Scientist: How does a nanobody grip a patch that mixes greasy side chains, charged ones and exposed backbone? Burying the greasy parts can leave polar groups stripped of water and without a partner. Our target is a restriction endonuclease type IV Mrr domain-containing protein.

Target sequence: MNRSLPESQEHQDLVSMMVRHFEKEGYTAINADIPGMTKPAIIYGTNRNHVPDLTAMKSSTFIILEAETSDTILDDHTTSQWSLFADAARKAGGEFHVVVPKGSRSVAEQRAANLGISIDTIWTPK

Starting nanobody: QVQLVESGGGLVQVGGSLRLSCVVSGSVSRLFMIGWYRQAPGKRREMVADIYGNGSTNYAGSVKGRFTISRDNAKKTSYLQMNNVKPEDTGVYYCRLLYPREYWGQGTQVTVSS

The two are predicted to dock like this:
């Protein structure tokens, strides 16, 4: 995802969907990088720093979640984000999640496998 | 309520050492990531060092090799050992906790003098 410009409406819709889903399922401390919500805290890396699209708690487990559209899954920016967030989640004893559009699950799975990145949950809309 | 209180700041001579402490109080079961950030007059707050739940650390390039972050989980305390300090290390040092919301302390002043 190119973060130098406003996020696409599709990207914002995916994040909003996950906020609603997490609220429904009893997740707490939900922060999201969408209008009207508190942004998640920035995560510092060795090379690049990134702000997650969404953070939350599932019981005592810290969740870092990124949303990707079908056209951003393969971007270098996405590689940088997934690498940082998966590593941070692992070091913190939390989980790294991704949400992608319907039909993009396998692309996301393959991208993670190619990068050697562990994604704890991949979400898709119905 | 979660509160972070920094201490150990003060005046230190160039080349000297200083140890900062950050005590976390309140209902916190664990420290996902705790770190130190600093702000010099007229500048933006910058990351100095972070330590994760598993003990892994991350340092700003400007302090690597001179500063060491550590923590004592039993005391819910993070330490920043500052060695070989330089004038550019002058500023207010803030403790930052992520759990999962971001919490900040009030800051402690470090002034490096010749």
């Amino acid at each position: 995802m190119n973060r130098s410009l406003p996020e696409s409406q599709e990207h914002q819709d995916l994040v909003s969907m996950m906020v609603r889903h997490f609220e429904k399922e009893g997740y707490t401390a939900i922060n999201a990088d969408i209008p009207g919500m508190t942004k998640p805290a920035i995560i510092y890396g060795t090379n690049r720093n990134h702000v997650p699209d969404l953070t939350a708690m599932k019981s005592s487990t810290f969740i870092i979640l990124e949303a990707e559209t079908s056209d951003t899954i393969l971007d270098d920016h996405t590689t940088s984000q997934w690498s940082l967030f998966a590593d941070a989640a692992r070091k913190a004893g939390g989980e790294f999640h991704v949400v992608v559009p319907k039909g993009s699950r396998s692309v996301a799975e393959q991208r993670a496998a190619n990068l050697g990145i562990s994604i704890d949950t991949i979400w898709t809309p119905k | 309520q979660v509160q972070l209180v920094e201490s150990g700041g003060g005046l230190v001579q160039v080349g000297g050492s200083l140890r900062l402490s950050c005590v976390v109080s309140g209902s916190v079961s664990r420290l996902f990531m705790i770190g130190w950030y600093r702000q010099a007059p007229g500048k933006r707050r910058e990351m100095v060092a972070d330590i994760y739940g598993n003990g892994s650390t991350n340092y700003a390039g400007s302090v690597k090799g001179r500063f060491t972050i550590s923590r004592d989980n039993a005391k819910k305390t993070s330490y920043l050992q500052m060695n070989n300090v330089k004038p550019e290390d002058t500023g207010v040092y803030y403790c930052r906790l992520l759990y999962p919301r971001e919490y900040w302390g009030q800051g402690t002043q470090v002034t490096v003098s010749s």

Colleague: Every structure and outcome here is computed, with no experiment behind it. Numbering runs sequentially along each chain, without an antibody scheme. Each candidate is compared with the parent, the best design so far.

Scientist: Take Arg96→Tyr in the binder's CDR3. The arginine hydrogen-bonds to the backbone of target Ile42.

Colleague: Computed binding drops sharply, and no reliable docking emerges. Tyrosine probably cannot reproduce the bond made by arginine's long, flexible donor.

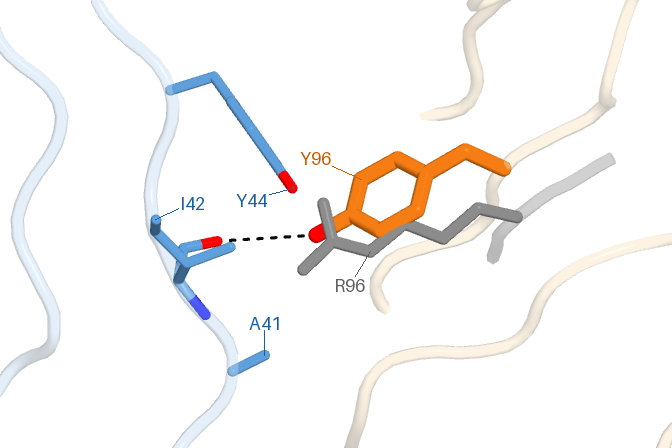
Arg96→Tyr beside target Ala41, Ile42 and Tyr44, with the old side chain gray, the new one orange and target residues blue. Dashes in these pictures mark polar contacts in a single prediction; the discussion ignores those that don't recur across predictions.

Scientist: What about Asn54→Pro in CDR2? The asparagine lies against target Lys91, and their backbones share a hydrogen bond.

Colleague: It is predicted to bind far worse, with no trustworthy placement. Proline lacks a backbone NH and restricts the loop's shape, either of which could disrupt that pairing.

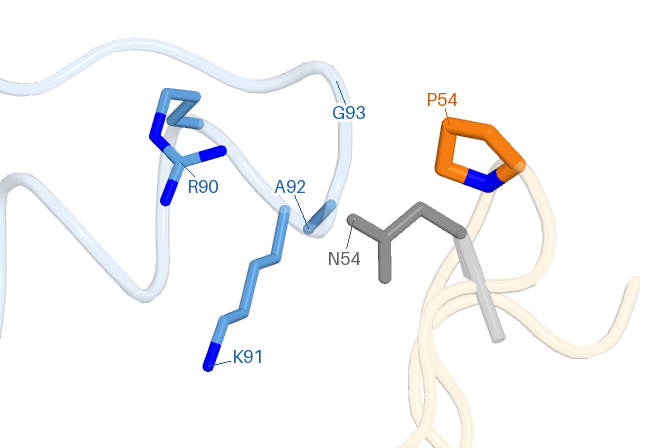
Asn54→Pro near target Arg90, Lys91, Ala92 and Gly93.

Scientist: And Met33→Phe/Arg96→Trp? Met33, in CDR1, only grazes target Ile43, while Arg96 bonds to target Ile42.

Colleague: Predicted binding falls steeply, and the docking is uncertain. Losing the arginine again may be enough, though the two mutations cannot be separated.

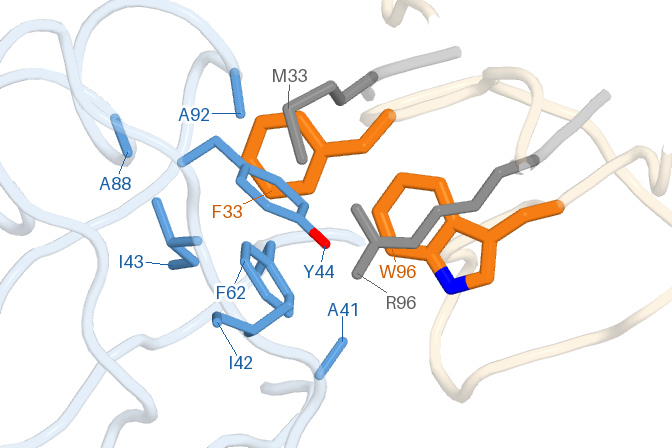
Met33→Phe/Arg96→Trp with target Ile42, Ile43, Tyr44 and Phe62.

Scientist: How does Asn54→Asp fare, at the position paired with target Lys91?

Colleague: Computed binding is essentially unchanged, so the parent stays. Aspartate has nearly the same shape and keeps both the backbone bond and the packing. Its charge brings no evident gain, despite the neighboring lysine.

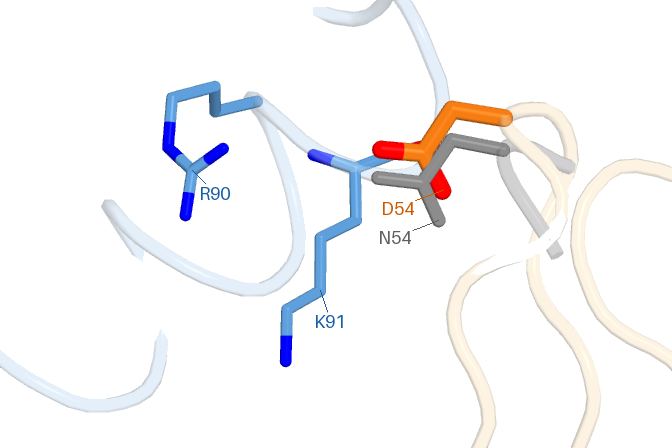
Asn54→Asp beside target Arg90 and Lys91.

Scientist: Consider Arg30→Ser/Asn54→Gln. Arg30, in CDR1, hydrogen-bonds to the backbone of target Ser60 and Gly93, and Asn54 meets target Lys91.

Colleague: This candidate is predicted to bind worse. Gln54 holds Lys91 and adds target Gly93, but Ser30 makes no lasting contact. Binder Leu98 gains target Ala41, while binder Pro100 loses target Ala29 and Phe62. Serine's short reach is a plausible cause, though glutamine may contribute.

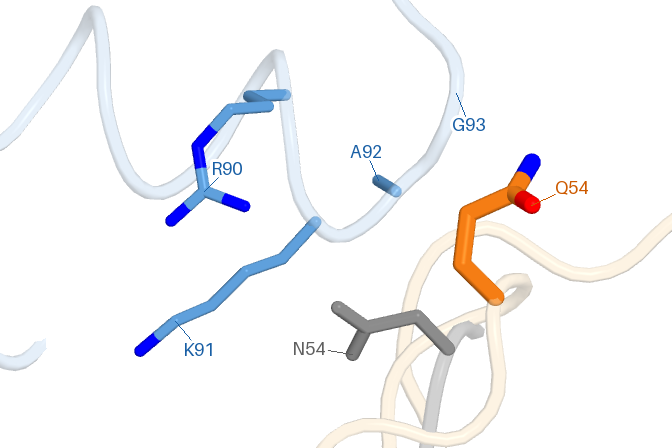
Asn54→Gln near target Lys91 and Gly93.

Scientist: What of Asn54→Tyr/Pro100→Thr? Asn54 pairs with target Lys91, and Pro100, in CDR3, rests on target Ala29, Met57 and Phe62.

Colleague: Computed binding goes down a long way, leaving no dependable complex. A bulky ring in CDR2 or a polar group against the greasy patch could be responsible.

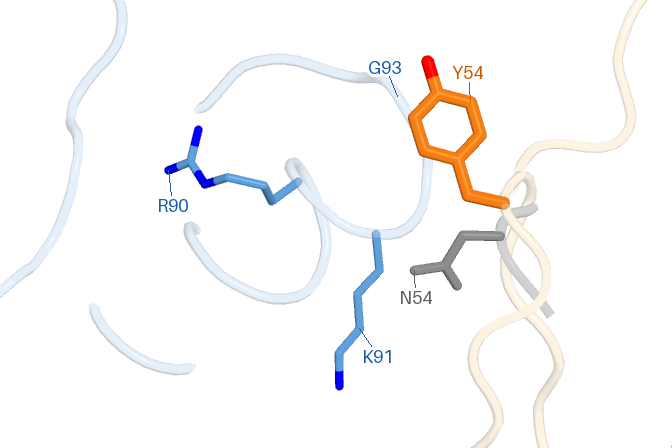
Asn54→Tyr near target Arg90, Lys91 and Gly93.

Scientist: Suppose Asn54→Trp is the only mutation, again opposite target Lys91.

Colleague: The prediction is for much weaker binding, without a settled docking. The large indole probably fits poorly where the two backbones come so close.

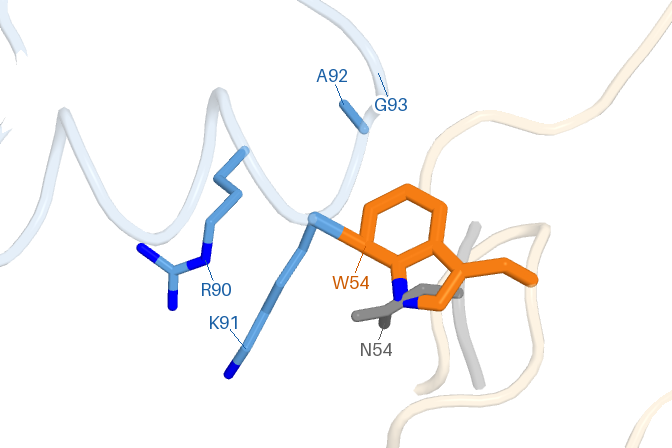
Asn54→Trp near target Arg90, Lys91, Ala92 and Gly93.

Scientist: How about Asn54→Asp/Arg101→Asp? Asn54 sits against target Lys91, and Arg101, in CDR3, just brushes target Ala29 and Asn31.

Colleague: It is predicted to bind better, and it becomes the parent. Asp54 keeps the old contacts, while Asp101 hydrogen-bonds to Asn31. Since Asp54 alone is neutral, the gain likely comes from Asp101, whose carboxylate suits an amide donor.

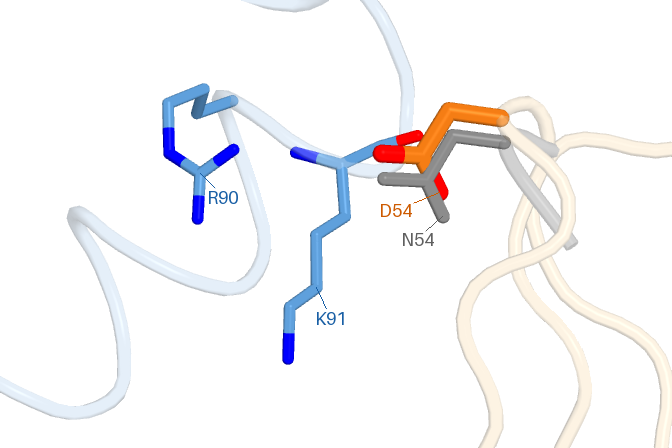
Asn54→Asp alongside target Arg90 and Lys91.

Scientist: Then what does Asp101→Leu do, replacing the partner of target Asn31?

Colleague: Computed binding goes down. Leucine only skims Asn31 and its side chain cannot hydrogen-bond, which supports a polar role for this position.

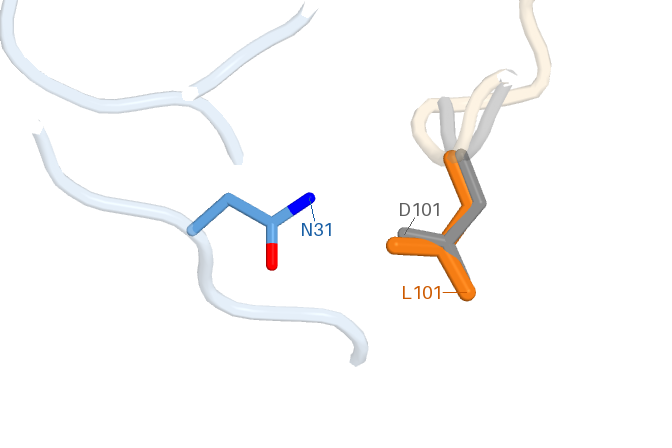
Asp101→Leu beside target Asn31.

Scientist: And Asp54→Tyr? The aspartate has the backbone bond and packing with target Lys91.

Colleague: That candidate is predicted to bind much worse. Yet tyrosine keeps both interactions and reaches target Gly93, and binder Tyr52 gains target Ala92. The contacts don't explain the loss, though it echoes the tryptophan result.

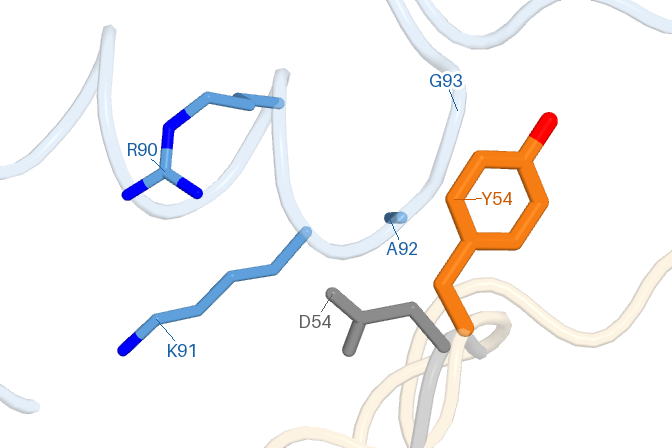
Asp54→Tyr with target Arg90, Lys91, Ala92 and Gly93.

Scientist: Take Phe32→Leu in CDR1. The ring lies against target Met57, Phe62 and Ala92.

Colleague: Predicted binding weakens. Leucine keeps Phe62 and Ala92 but loses Met57, although binder Arg30 gains a bond to the backbone of target Ser60. In this parent, the smaller side chain seems to cover the patch less well.

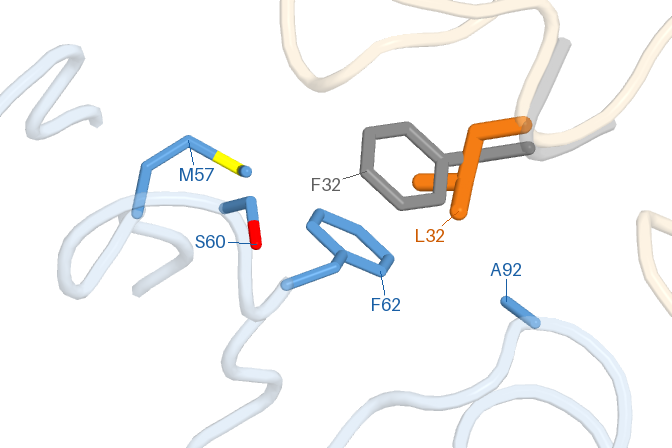
Phe32→Leu near target Met57, Ser60, Phe62 and Ala92.

Scientist: What about Asp50→Tyr/Asp101→Arg? Asp50, in CDR2, hardly meets target Tyr44, and Asp101 bonds to target Asn31.

Colleague: There is a large fall in computed binding. Tyr50 still only grazes Tyr44, and Arg101 finds no steady partner. The lost Asn31 bond probably accounts for some of it, and the tyrosine may add its own cost.

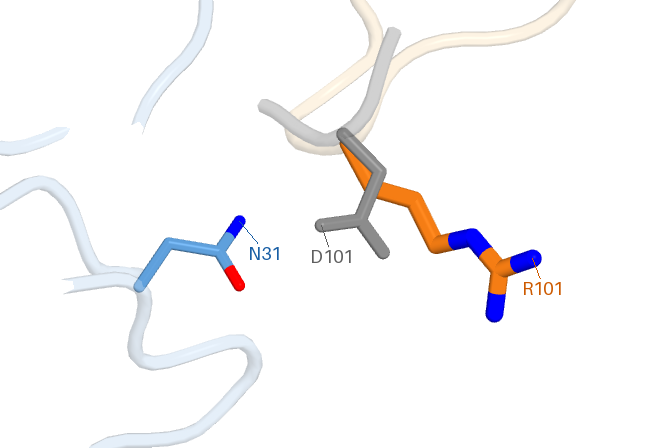
Asp101→Arg beside target Asn31.

Scientist: And Tyr52→Val/Ser56→Ala, both in CDR2? Tyr52 leans on target Ala88 and Lys91, and Ser56 also touches Lys91.

Colleague: It is predicted to bind far worse, and its placement is unreliable. Both side chains shrink, probably removing cover from the target helix, but neither mutation is isolated.

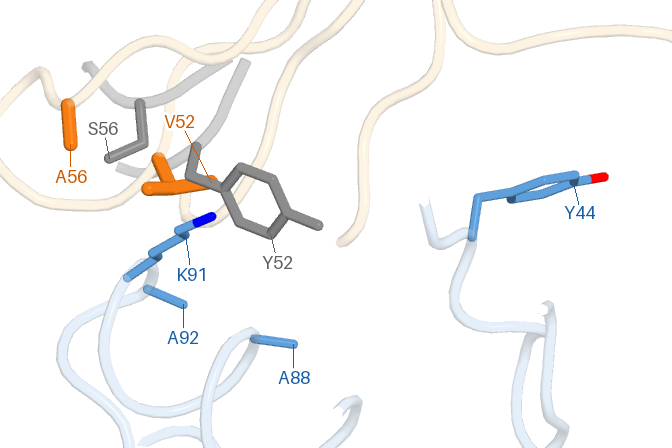
Tyr52→Val/Ser56→Ala with target Tyr44, Ala88, Lys91 and Ala92.

Scientist: How does Asp54→Asn/Pro100→Phe fare? Asp54 pairs with target Lys91, and Pro100 nestles among target Ala29, Ala56, Met57 and Phe62.

Colleague: Computed binding declines sharply. Asn54 keeps its contacts, but Phe100 retains only Met57, which binder Phe32 now loses. Asparagine and aspartate were interchangeable earlier, so crowding by the new ring is the likelier cause.

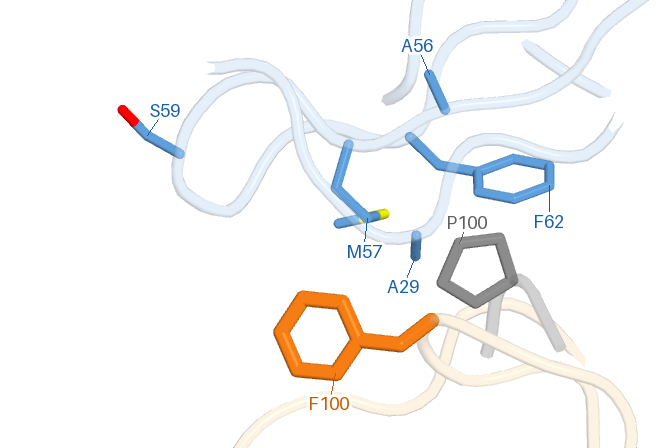
Pro100→Phe near target Ala29, Ala56, Met57 and Phe62.

Scientist: Consider Phe32→Leu/Asp54→His. Phe32 covers target Met57, Phe62 and Ala92, while Asp54 pairs with target Lys91.

Colleague: The candidate is predicted to bind much worse. Leu32 loses Met57, His54 touches Lys91 without the backbone bond, and binder Leu98 loses Phe62. Binder Arg30, Tyr52 and Asn58 gain contacts with target Ser60, Ala92 and Lys91, respectively. Leu32 alone costs less, suggesting that histidine adds to the damage.

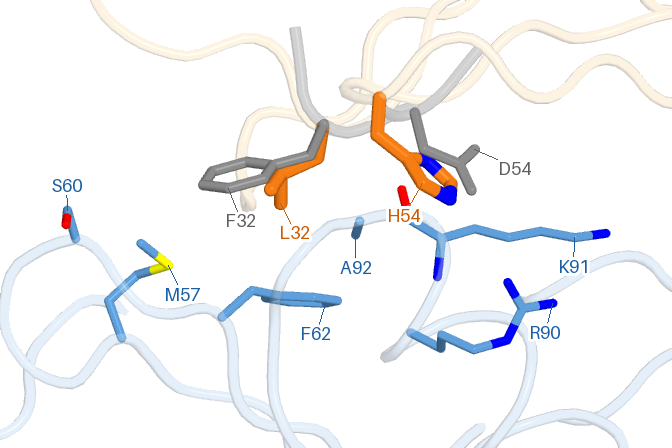
Phe32→Leu/Asp54→His with target Met57, Phe62, Lys91 and Ala92.

Scientist: What does Pro100→Glu do, where proline meets target Ala29, Ala56, Met57 and Phe62?

Colleague: Computed binding decreases. Glutamate keeps Ala29 and Met57 but gives up Ala56 and Phe62. A carboxylate is probably costly to bury on this nonpolar surface.

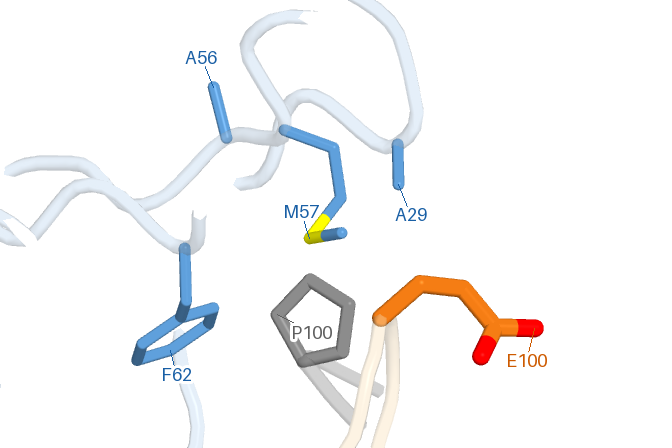
Pro100→Glu near target Ala29, Ala56, Met57 and Phe62.

Scientist: And Gly53→Leu in CDR2? The glycine scarcely reaches target Lys91 and Ala92.

Colleague: This one is predicted to bind better and takes over as parent. Leucine settles against Ala92, as does binder Tyr52, and binder Arg30 bonds to the backbone of target Ser60. The nonpolar side chain likely fills unused space beside the helix.

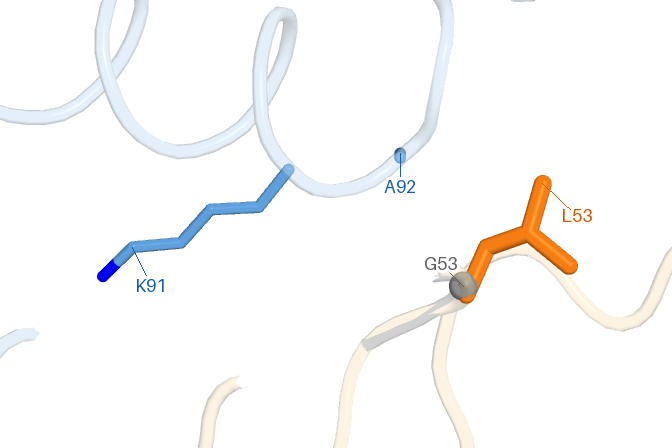
Gly53→Leu beside target Lys91 and Ala92.

Scientist: What of Tyr52→Arg/Pro100→Lys? Tyr52 covers target Ala88, Lys91 and Ala92, and Pro100 touches target Ala29, Met57 and Phe62.

Colleague: Predicted binding drops heavily, with no credible docking. Both mutations bring positive charge to largely nonpolar contacts, one beside Lys91, so either could be responsible.

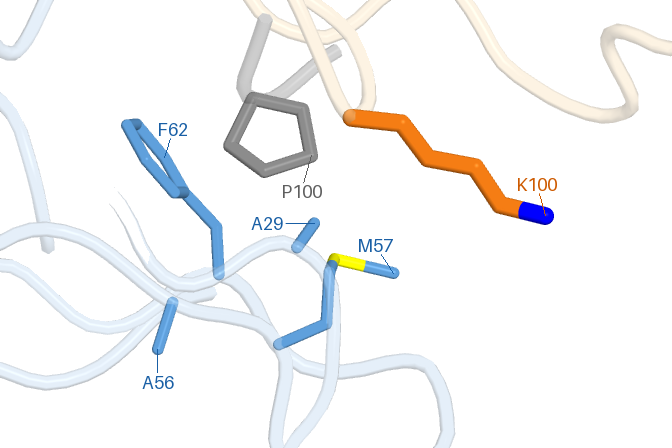
Pro100→Lys, laid onto the parent's pose, near target Ala29, Ala56, Met57 and Phe62.

Scientist: How about Phe32→Leu/Pro100→Gly? Both old residues rest on target Met57 and Phe62, and Pro100 also meets target Ala29.

Colleague: Computed binding goes up, making this the parent. Leu32 holds both Met57 and Phe62, while Gly100 only skims the surface. Binder Leu53 gains a backbone bond with target Lys91, and binder Leu98 reaches target Ala41. Smaller residues and a more flexible loop may let the binder settle differently. Leu32 alone hurt an earlier parent, so its effect seems to depend on context, perhaps Gly100 or Leu53.

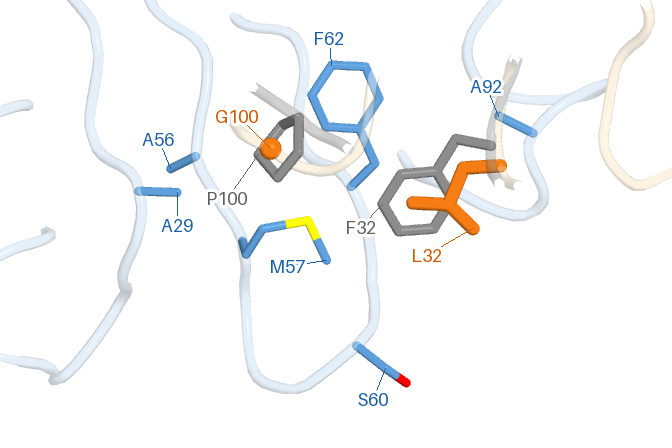
Phe32→Leu/Pro100→Gly with target Ala29, Met57, Phe62 and Ala92.

Scientist: Which design comes out best overall?

Colleague: That last candidate, carrying Phe32→Leu/Gly53→Leu/Asn54→Asp/Pro100→Gly/Arg101→Asp. It is predicted to bind far better than the start, with a confidently modelled interface.

Final nanobody: QVQLVESGGGLVQVGGSLRLSCVVSGSVSRLLMIGWYRQAPGKRREMVADIYLDGSTNYAGSVKGRFTISRDNAKKTSYLQMNNVKPEDTGVYYCRLLYGDEYWGQGTQVTVSS

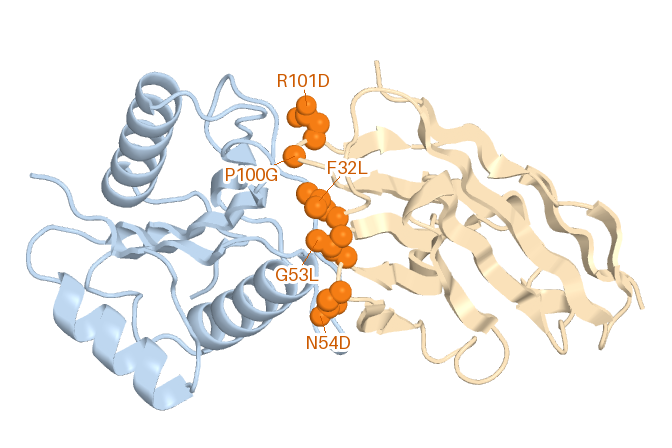
The whole final complex, with the target pale blue, the binder pale orange and side chains that differ from the start as orange spheres.

Scientist: So what does this target want from a binder?

Colleague: The predictions favor hydrogen-bond partners with the right reach: binder Arg96 for the backbone of target Ile42, Asp101 for target Asn31 and, less conclusively, Arg30 for the backbone of target Ser60.

Along the target helix spanning Ala88 to Ala92, they favor binder Tyr52 and Leu53 as cover, with a compact Asp or Asn at 54 and backbone pairing to target Lys91. Over target Met57 and Phe62, they favor a nonpolar residue at binder position 32, with leucine doing well alongside Gly100 and Leu53.

The final model also places binder Tyr99 on target Met57, Leu98 and Glu102 on target Ala41, and framework Tyr37 and Met47 on target Tyr44, though no candidate varies these.

The predictions argue against aromatics at binder position 96, proline or large rings at 54, bulk or charge at 100, and giving up the hydrogen-bond acceptor at 101.